The target was a bacterial DUF1905 domain-containing protein.

Target sequence: MAAKQTFQARIVEGRGGGAFVDVPFDVPTVFGSRRQVRVKGTIDGHPFASSIAPMGAGAYLLGLHKATREAIGKSIGDSVDLVIEADITERVVTVPDDLKRALARNAAANKTFENFAYTHRKEYVQWVESAKKPETRQRRIAEAVSRIARGDSFS

Starting minibinder sequence: DKRMEEILLIFFSLLQRFEEDENEDVDPKEFFKEMARLGATEEEFEELKEFFGDDDDTRSILEKLAQ

This is the structural model for those sequences.
């Protein structure tokens, strides 16, 4: 059973915009991470998903997207009732058939690609799909497979 | 550190805002320009990358923005 955390918090505005709440518990102790943690749950009874961001010095903020705030009729300065747990749902990247076939022909690349984080998989797919000419696309597929086999992220 | 907290808040505020604009990708030039406009220095941007580990998706985003 995932650890659920129930708390009330006030919505605050970020310096560059956006809306957040302070996380009133020790995130590393409860969720086992000092990094960004994806969460899901309810806010004022409404289902939502978001991320907890580390602020340094043991402080953490939970983001509240505009669509979520609109759904519950709340804004900066309002209090909300939260129930959250870590969101372990795997994000999916749709791999085009030609890249998929090229990866399948190279066992090392295929295994490595499956173990990449979502962002790394997305970047390679986007790079391949952004090619306008077929010869450029095939060149990028070959290069992608080679780099993936070496364990190289796109960036 | 109070300054690092300010930089982190600026970064995540902008990230939320850019996600809300329905762009599928964050435009690195626009993001960096806005970070600078809000007071983040180039040196502080490099410190921000080091705050997140090598295998952190957020660090991957920051490295893309630095290009």
């Amino acid at each position: 059973m995932a650890a659920k955390q129930t708390f009330q918090a006030r919505i605050v505005e970020g310096r560059g915009g956006g809306a957040f709440v302070d996380v009133p518990f020790d995130v590393p102790t409860v969720f086992g991470s000092r990094r960004q943690v994806r969460v899901k749950g309810t806010i004022d009874g409404h289902p939502f998903a978001s991320s907890i961001a580390p602020m340094g010095a043991g402080a953490y903020l939970l983001g509240l997207h505009k669509a979520t705030r609109e759904a519950i009729g709340k804004s900066i300065g309002d209090s909300v009732d939260l129930v959250i747990e870590a969101d372990i749902t795997e994000r999916v990247v749709t791999v085009p058939d030609d890249l998929k076939r090229a990866l399948a022909r190279n066992a090392a690349a295929n295994k490595t690609f499956e173990n990449f984080a979502y962002t790394h998989r997305k970047e390679y797919v986007q790079w391949v799909e952004s090619a306008k000419k077929p010869e450029t696309r095939q060149r990028r597929i070959a290069e992608a497979v080679s780099r993936i086999a070496r364990g190289d992220s796109f960036s | 550190d109070k300054r690092m907290e300010e930089i982190l808040l600026i970064f995540f505020s902008l990230l939320q805002r850019f996600e809300e604009d329905e762009n599928e990708d964050v435009d690195p030039k626009e993001f960096f320009k806005e970070m600078a406009r809000l007071g983040a220095t180039e040196e502080e941007f490099e410190e921000l990358k080091e705050f997140f580990g090598d295998d952190d998706d957020t660090r991957s985003i920051l490295e893309k923005l630095a290009q």

All structures and binding changes were predicted computationally, and none was measured in the laboratory.

## Candidate 1

Arg17Phe + Glu19Asp diminished the binder's predicted binding. In its first helix, Arg17 had hydrogen-bonded to the backbone of target Gly16, which phenylalanine's side chain cannot do, while Glu19 had grazed target His65. No reliable pose emerged, and the starting design remained the baseline.

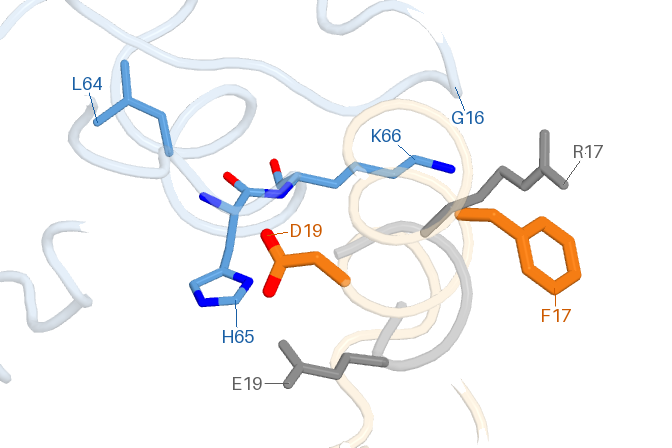
Arg17Phe and Glu19Asp overlaid on the earlier pose near target Gly16 and His65, with old side chains gray, new ones orange and target residues blue. Only one of the repeated predictions is pictured each time, with dashes for its possible hydrogen bonds; some don't hold up in repeat predictions, and the text doesn't count them.

## Candidate 2

For Ile10Leu + Arg17Phe, predicted binding was on a par with the baseline, which was retained. Leu10 packed against target Arg15 as isoleucine had, while Phe17 made no lasting contact. Arg17 thus appeared dispensable, suggesting that the preceding loss involved Glu19Asp.

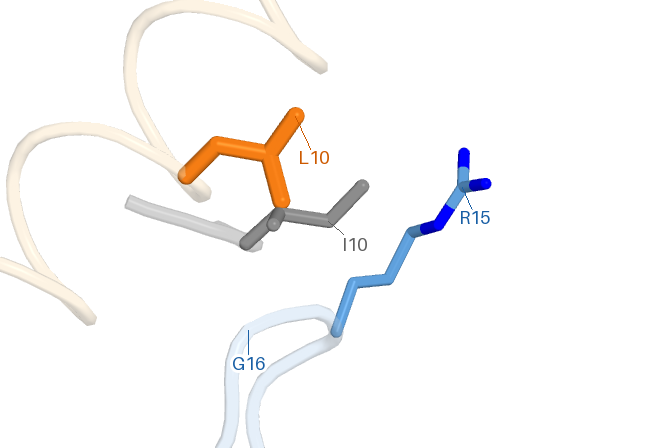
Ile10Leu beside target Arg15 and Gly16.

## Candidate 3

Glu5Val + Glu20Ser probably left binding just as tight, according to the prediction. Position 5 stayed peripheral. Ser20 lay against target His65, giving up glutamate's contacts with target Lys66 and Arg69. The pose shifted, and new hydrogen bonds to target Ser50 and Ser51 may have compensated. Neither replacement was kept.

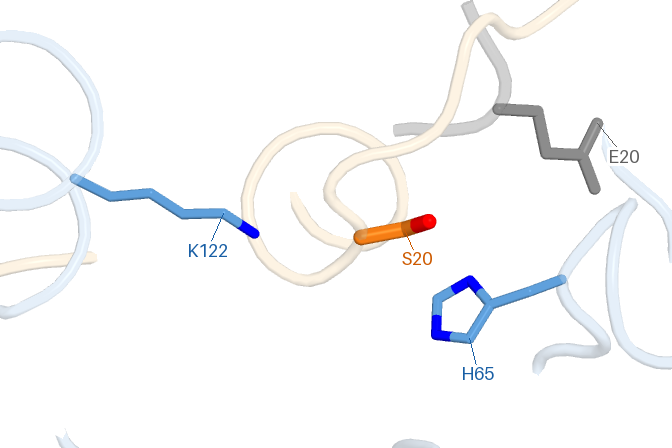
Glu20Ser near target His65 and Lys122, with the old binder overlaid on the new pose.

## Candidate 4

The predicted outcome of Glu6Gln + Asp25Asn was a gain in binding, and this became the baseline. Gln6 only brushed target Arg15, and loop residue 25 lost its faint contact with target Gln126. Both replacements removed a negative charge, but the contacts did not explain the gain.

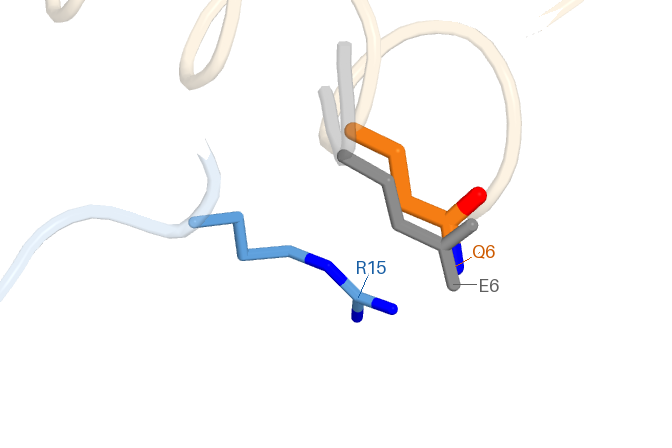
Glu6Gln beside target Arg15.

## Candidate 5

Asp21Tyr + Thr58His weakened predicted binding and was discarded. Loop residue Asp21 had made no stable contact, whereas Thr58, in the fourth helix, had hydrogen-bonded to target Gln36. A bulkier histidine may have disrupted that bond, but no dependable pose was available to show it.

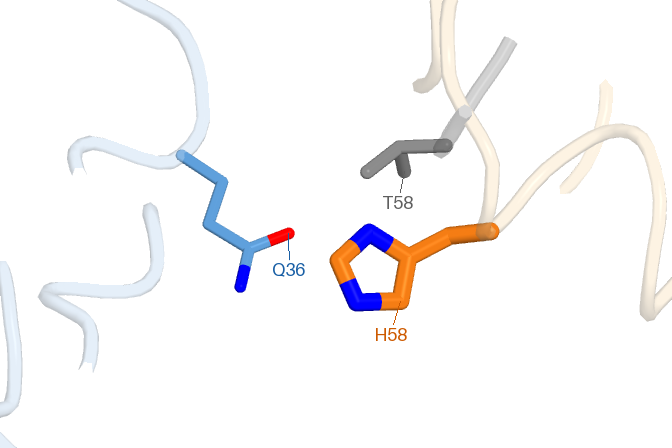
Thr58His beside target Gln36.

## Candidate 6

The Leu9Phe + Gln16Gly variant showed a large predicted loss and was rejected. Leu9 had rested on target Arg15 and Met55, and Gln16 on target Phe20. The new pose was uncertain. Crowding by the ring, or glycine's lack of a side chain and poor helix propensity, could have been responsible.

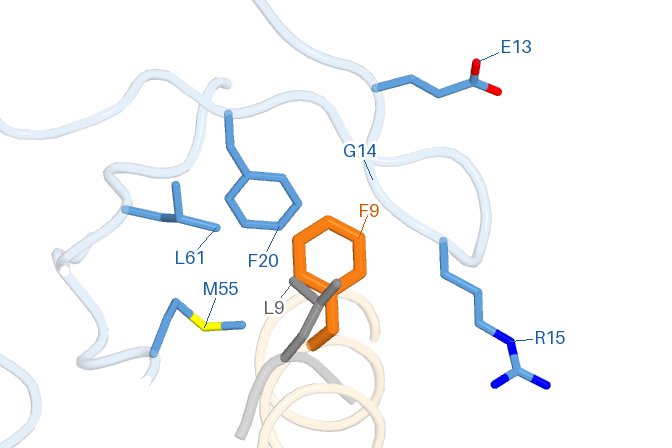
Leu9Phe among target Arg15, Phe20, Met55 and Leu61.

## Candidate 7

Glu20Ser + Phe52Ser was predicted to leave binding much weaker and was dropped. Glu20 had engaged target His65 and Lys66, and Phe52, in the third helix, had covered target Gln36 and Ala53. No convincing pose was found. Because Ser20 had been tolerated earlier, suspicion fell on removal of the ring.

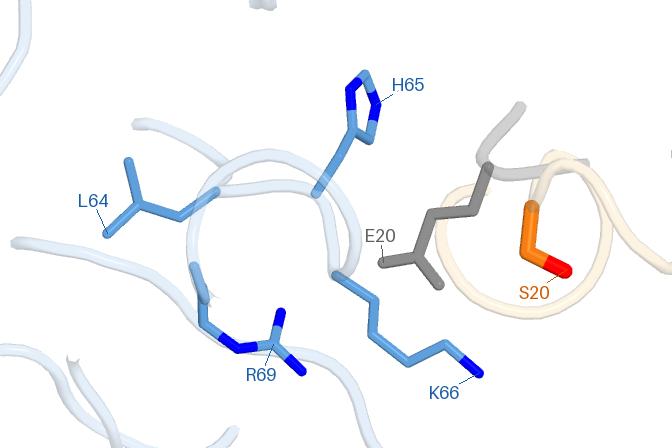
Glu20Ser overlaid on the earlier pose near target His65, Lys66 and Arg69.

## Candidate 8

The outcome of Glu20Asp + Phe51Leu was a predicted gain, and both were carried forward. Asp20 preserved the contacts with target His65 and Lys66 and added a hydrogen bond to His65, perhaps because the shorter side chain placed its carboxylate better. Leu51, like phenylalanine, packed on target Pro54 and bonded backbone to backbone with target Gln36.

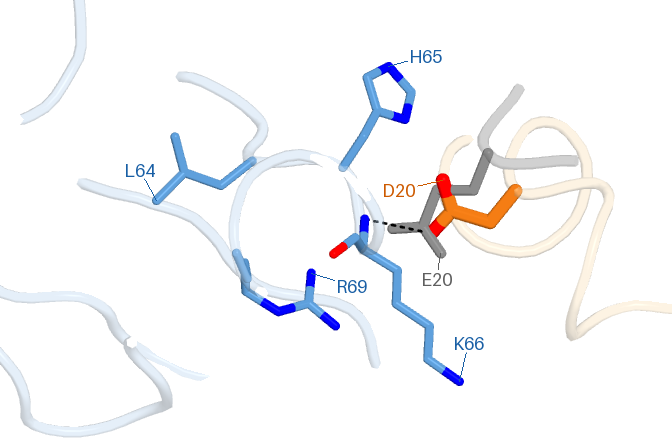
Glu20Asp beside target His65 and Lys66.

## Candidate 9

Leu9Tyr + Phe52Trp sharply diminished predicted binding and was not kept. Tyr9 reached further, to target Glu13, Gly14 and Leu61, while Trp52 retained phenylalanine's partners. However, binder Asp55, Asp57 and Thr58 lost polar contacts, suggesting that the added bulk unseated that end of the interface.

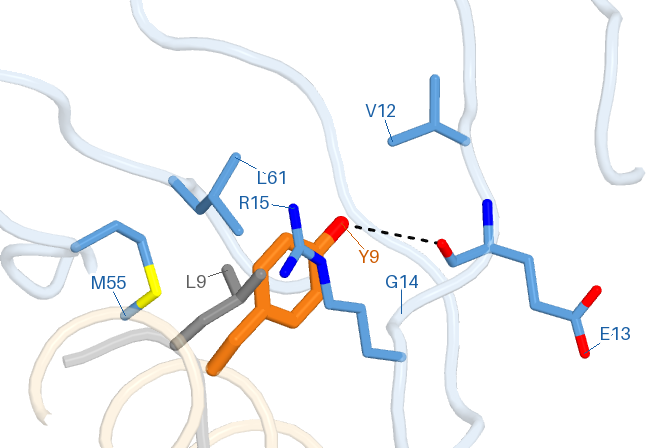
Leu9Tyr among target Glu13, Gly14, Arg15, Met55 and Leu61.

## Candidate 10

For Glu5Leu + Asp57Ser, the result was a predicted loss, and the baseline stood. Position 5 merely moved from target Gly56 to Met55. Asp57, in the fourth helix, had formed a salt bridge with target Arg91 and hydrogen bonds with target Tyr118 and Thr119. Neutral serine kept none of these bonds, a plausible cause.

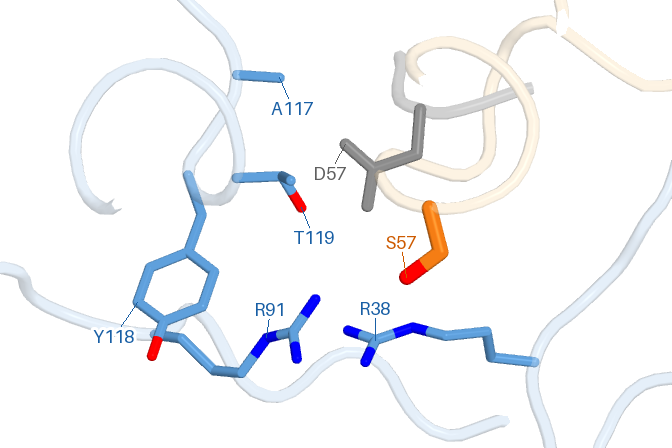
Asp57Ser near target Arg91, Tyr118 and Thr119.

## Candidate 11

Phe12Leu + Asp57Glu probably loosened binding, as modelled, and was set aside. Phe12 had spanned target Phe20, Ser51, Ala53, Met55 and Leu61, a largely hydrophobic patch, and the smaller leucine missed Ser51 and Leu61. Glu57 kept the salt bridge to target Arg91 but lost the hydrogen bonds, suggesting that length mattered alongside charge.

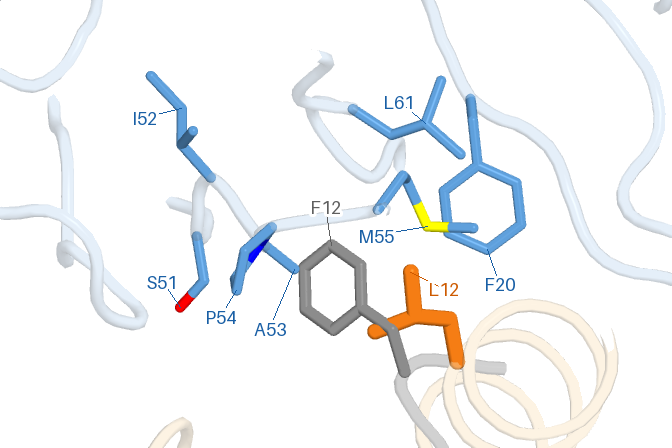
Phe12Leu against target Phe20, Ala53, Met55 and Leu61.

## Candidate 12

The predicted outcome of Phe12Tyr + Phe52Ser was a loss of binding, so neither was adopted. Tyr12 hydrogen-bonded to target Gln36 but left target Ser51 and Leu61, and Ser52 scarcely reached Gln36. The new bond apparently did not offset the packing lost at these positions.

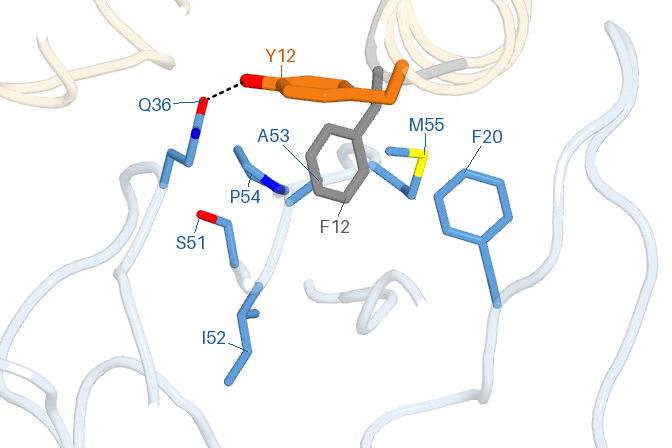
Phe12Tyr among target Phe20, Gln36, Ala53 and Met55.

## Candidate 13

Ser13Arg + Leu15Val reduced predicted binding and was discarded. Ser13 had hydrogen-bonded along the backbone of target Arg15, Gly16 and Gly17, and arginine kept only the bond to Gly16. A small hydroxyl seemed better suited to this glycine-rich segment. Position 15 remained marginal to target Gln36.

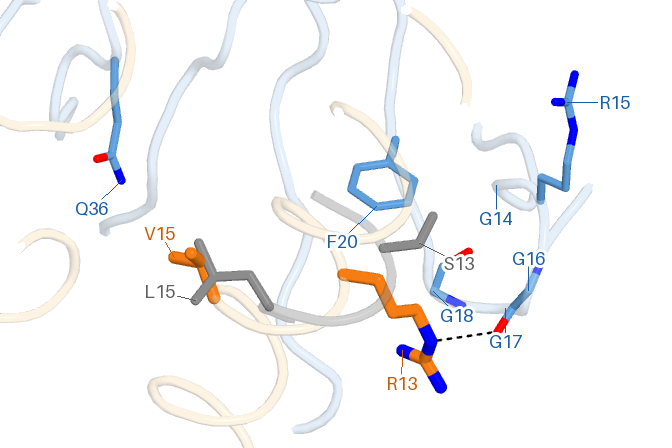
Ser13Arg and Leu15Val with target Arg15 to Gly18 and Gln36.

## Candidate 14

The Asp20Trp + Asp56Met variant fell far below the baseline in predicted binding and was rejected. Trp20 still lay on target His65 but lost the hydrogen bonds to it and to Lys66. Met56, in the fourth helix, forfeited a salt bridge to target Arg121 and a hydrogen bond to the backbone of target Tyr118. Either carboxylate may have been needed.

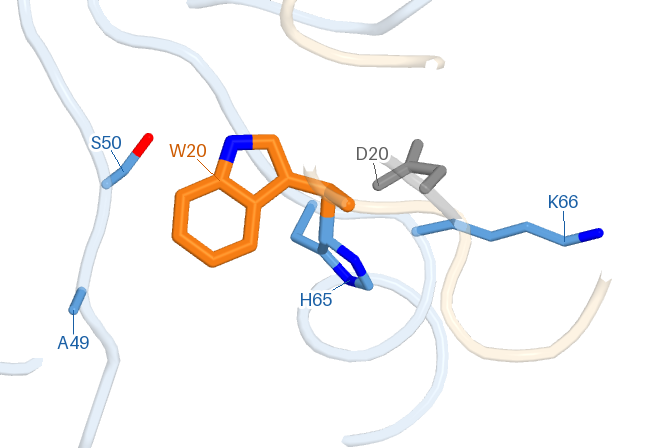
Asp20Trp near target His65 and Lys66.

## Candidate 15

Leu9Gln + Asp54Asn probably tightened binding, by the prediction, and formed the new baseline. Gln9 retained leucine's packing on target Arg15 and Met55. Loop residue Asn54 stayed against target Arg35, trading that salt bridge for a hydrogen bond to the backbone of target Gln36. The amide's ability to donate such a bond may have helped, although neither replacement was tested alone.

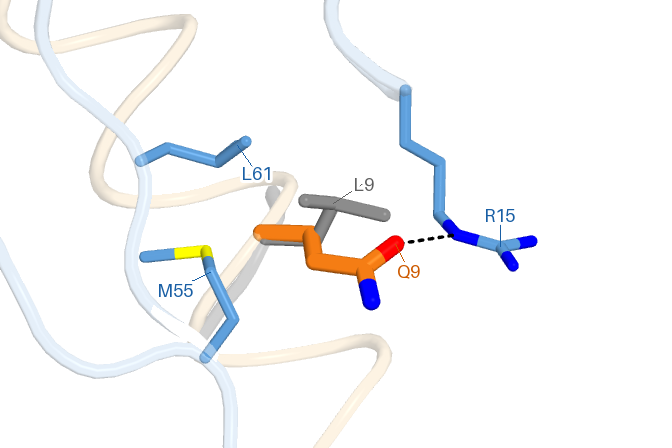
Leu9Gln beside target Arg15, Met55 and Leu61.

## Candidate 16

The outcome of Asp55Pro + Asp56Ser was a large predicted loss, and the baseline was unchanged. Loop residue Pro55 touched target Gln36 and Arg38 but could not keep the salt bridge to Arg38. Ser56 lost the bonds to target Tyr118 and Arg121, and binder Asn54 also disengaged. Lost charge and proline's rigidity were both plausible causes.

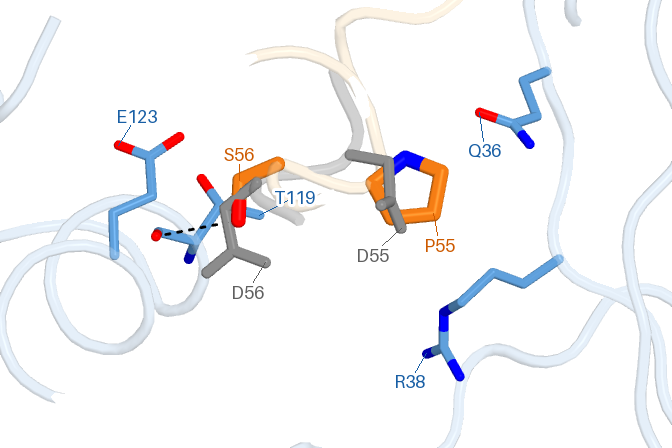
Asp55Pro and Asp56Ser near target Gln36, Arg38 and Thr119, with the old binder overlaid on the new pose.

## Candidate 17

Glu24Met + Ser60Tyr enhanced predicted binding and was carried forward. Loop residue 24, previously without a steady partner, now packed on target Lys122 and Gln126. In the fourth helix, Ser60 had only skimmed target Ala117, whereas tyrosine covered Ala117, Thr119, His120 and Glu123 and hydrogen-bonded to Glu123. Both appeared to extend the interface along the same target helix.

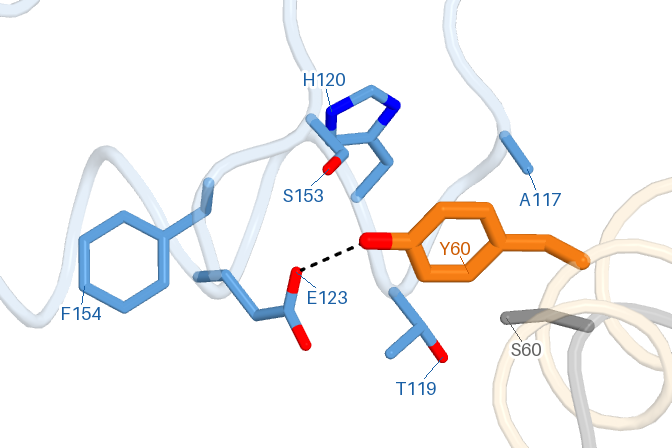
Ser60Tyr against target Ala117, Thr119, His120 and Glu123.

## Candidate 18

For Gln6Glu + Ala36Gly, the result was a predicted gain, and both were kept. The restored Glu6 formed a salt bridge with target Arg15, while position 36, in the second helix, stayed out of contact. The bridge may have contributed, but the same glutamate had made no steady contact in the starting design, so any benefit apparently depended on context.

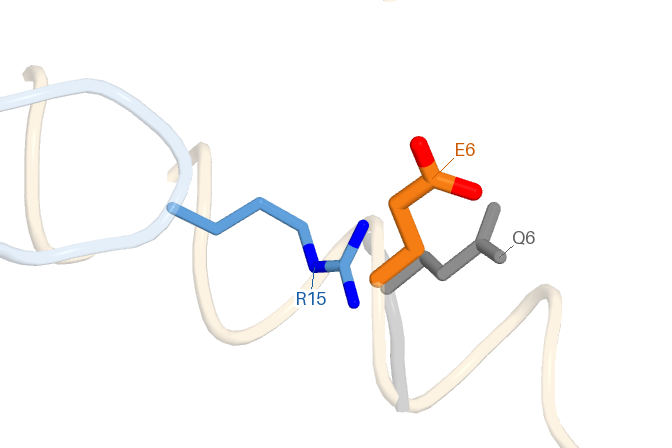
Gln6Glu beside target Arg15.

## Final design and target preferences

Candidate 18 was the best overall, with a confidently modelled interface and far better predicted binding than the start. It carried Leu9Gln + Glu20Asp + Glu24Met + Asp25Asn + Ala36Gly + Phe51Leu + Asp54Asn + Ser60Tyr.

Final sequence: DKRMEEILQIFFSLLQRFEDDENMNVDPKEFFKEMGRLGATEEEFEELKELFGNDDDTRYILEKLAQ

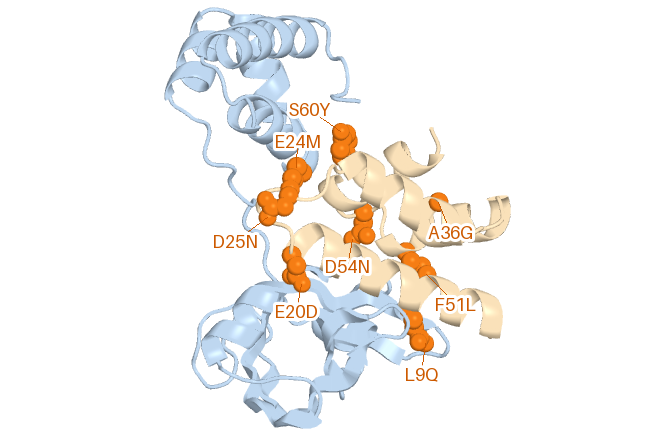
The final complex, with the target pale blue, the binder pale orange and side chains that differ from the start shown as orange spheres.

Because replacements came in pairs, preferences at single positions were inferred. In the binder's first helix, the predictions favored Phe12 on the hydrophobic patch around target Phe20 and Met55, a small hydroxyl at 13 and glutamine at 16 along the glycine-rich segment, and aspartate at 20 against target His65 and Lys66. Glu6 and Gln9 suited target Arg15.

Further along the binder, they favored leucine at 51, phenylalanine at 52 and asparagine at 54 around target Gln36 and Pro54. Aspartates at 55 to 57 suited the basic surface of target Arg38, Arg91 and Arg121, while Met24 and Tyr60 added packing on the target helix running from Tyr118 to Gln126.

The predictions disfavored variants with aromatic rings at 9, bulky residues at 13 or 20, glycine at 16, substitutes for Phe12 or Phe52, or any departure from aspartate at 55 to 57.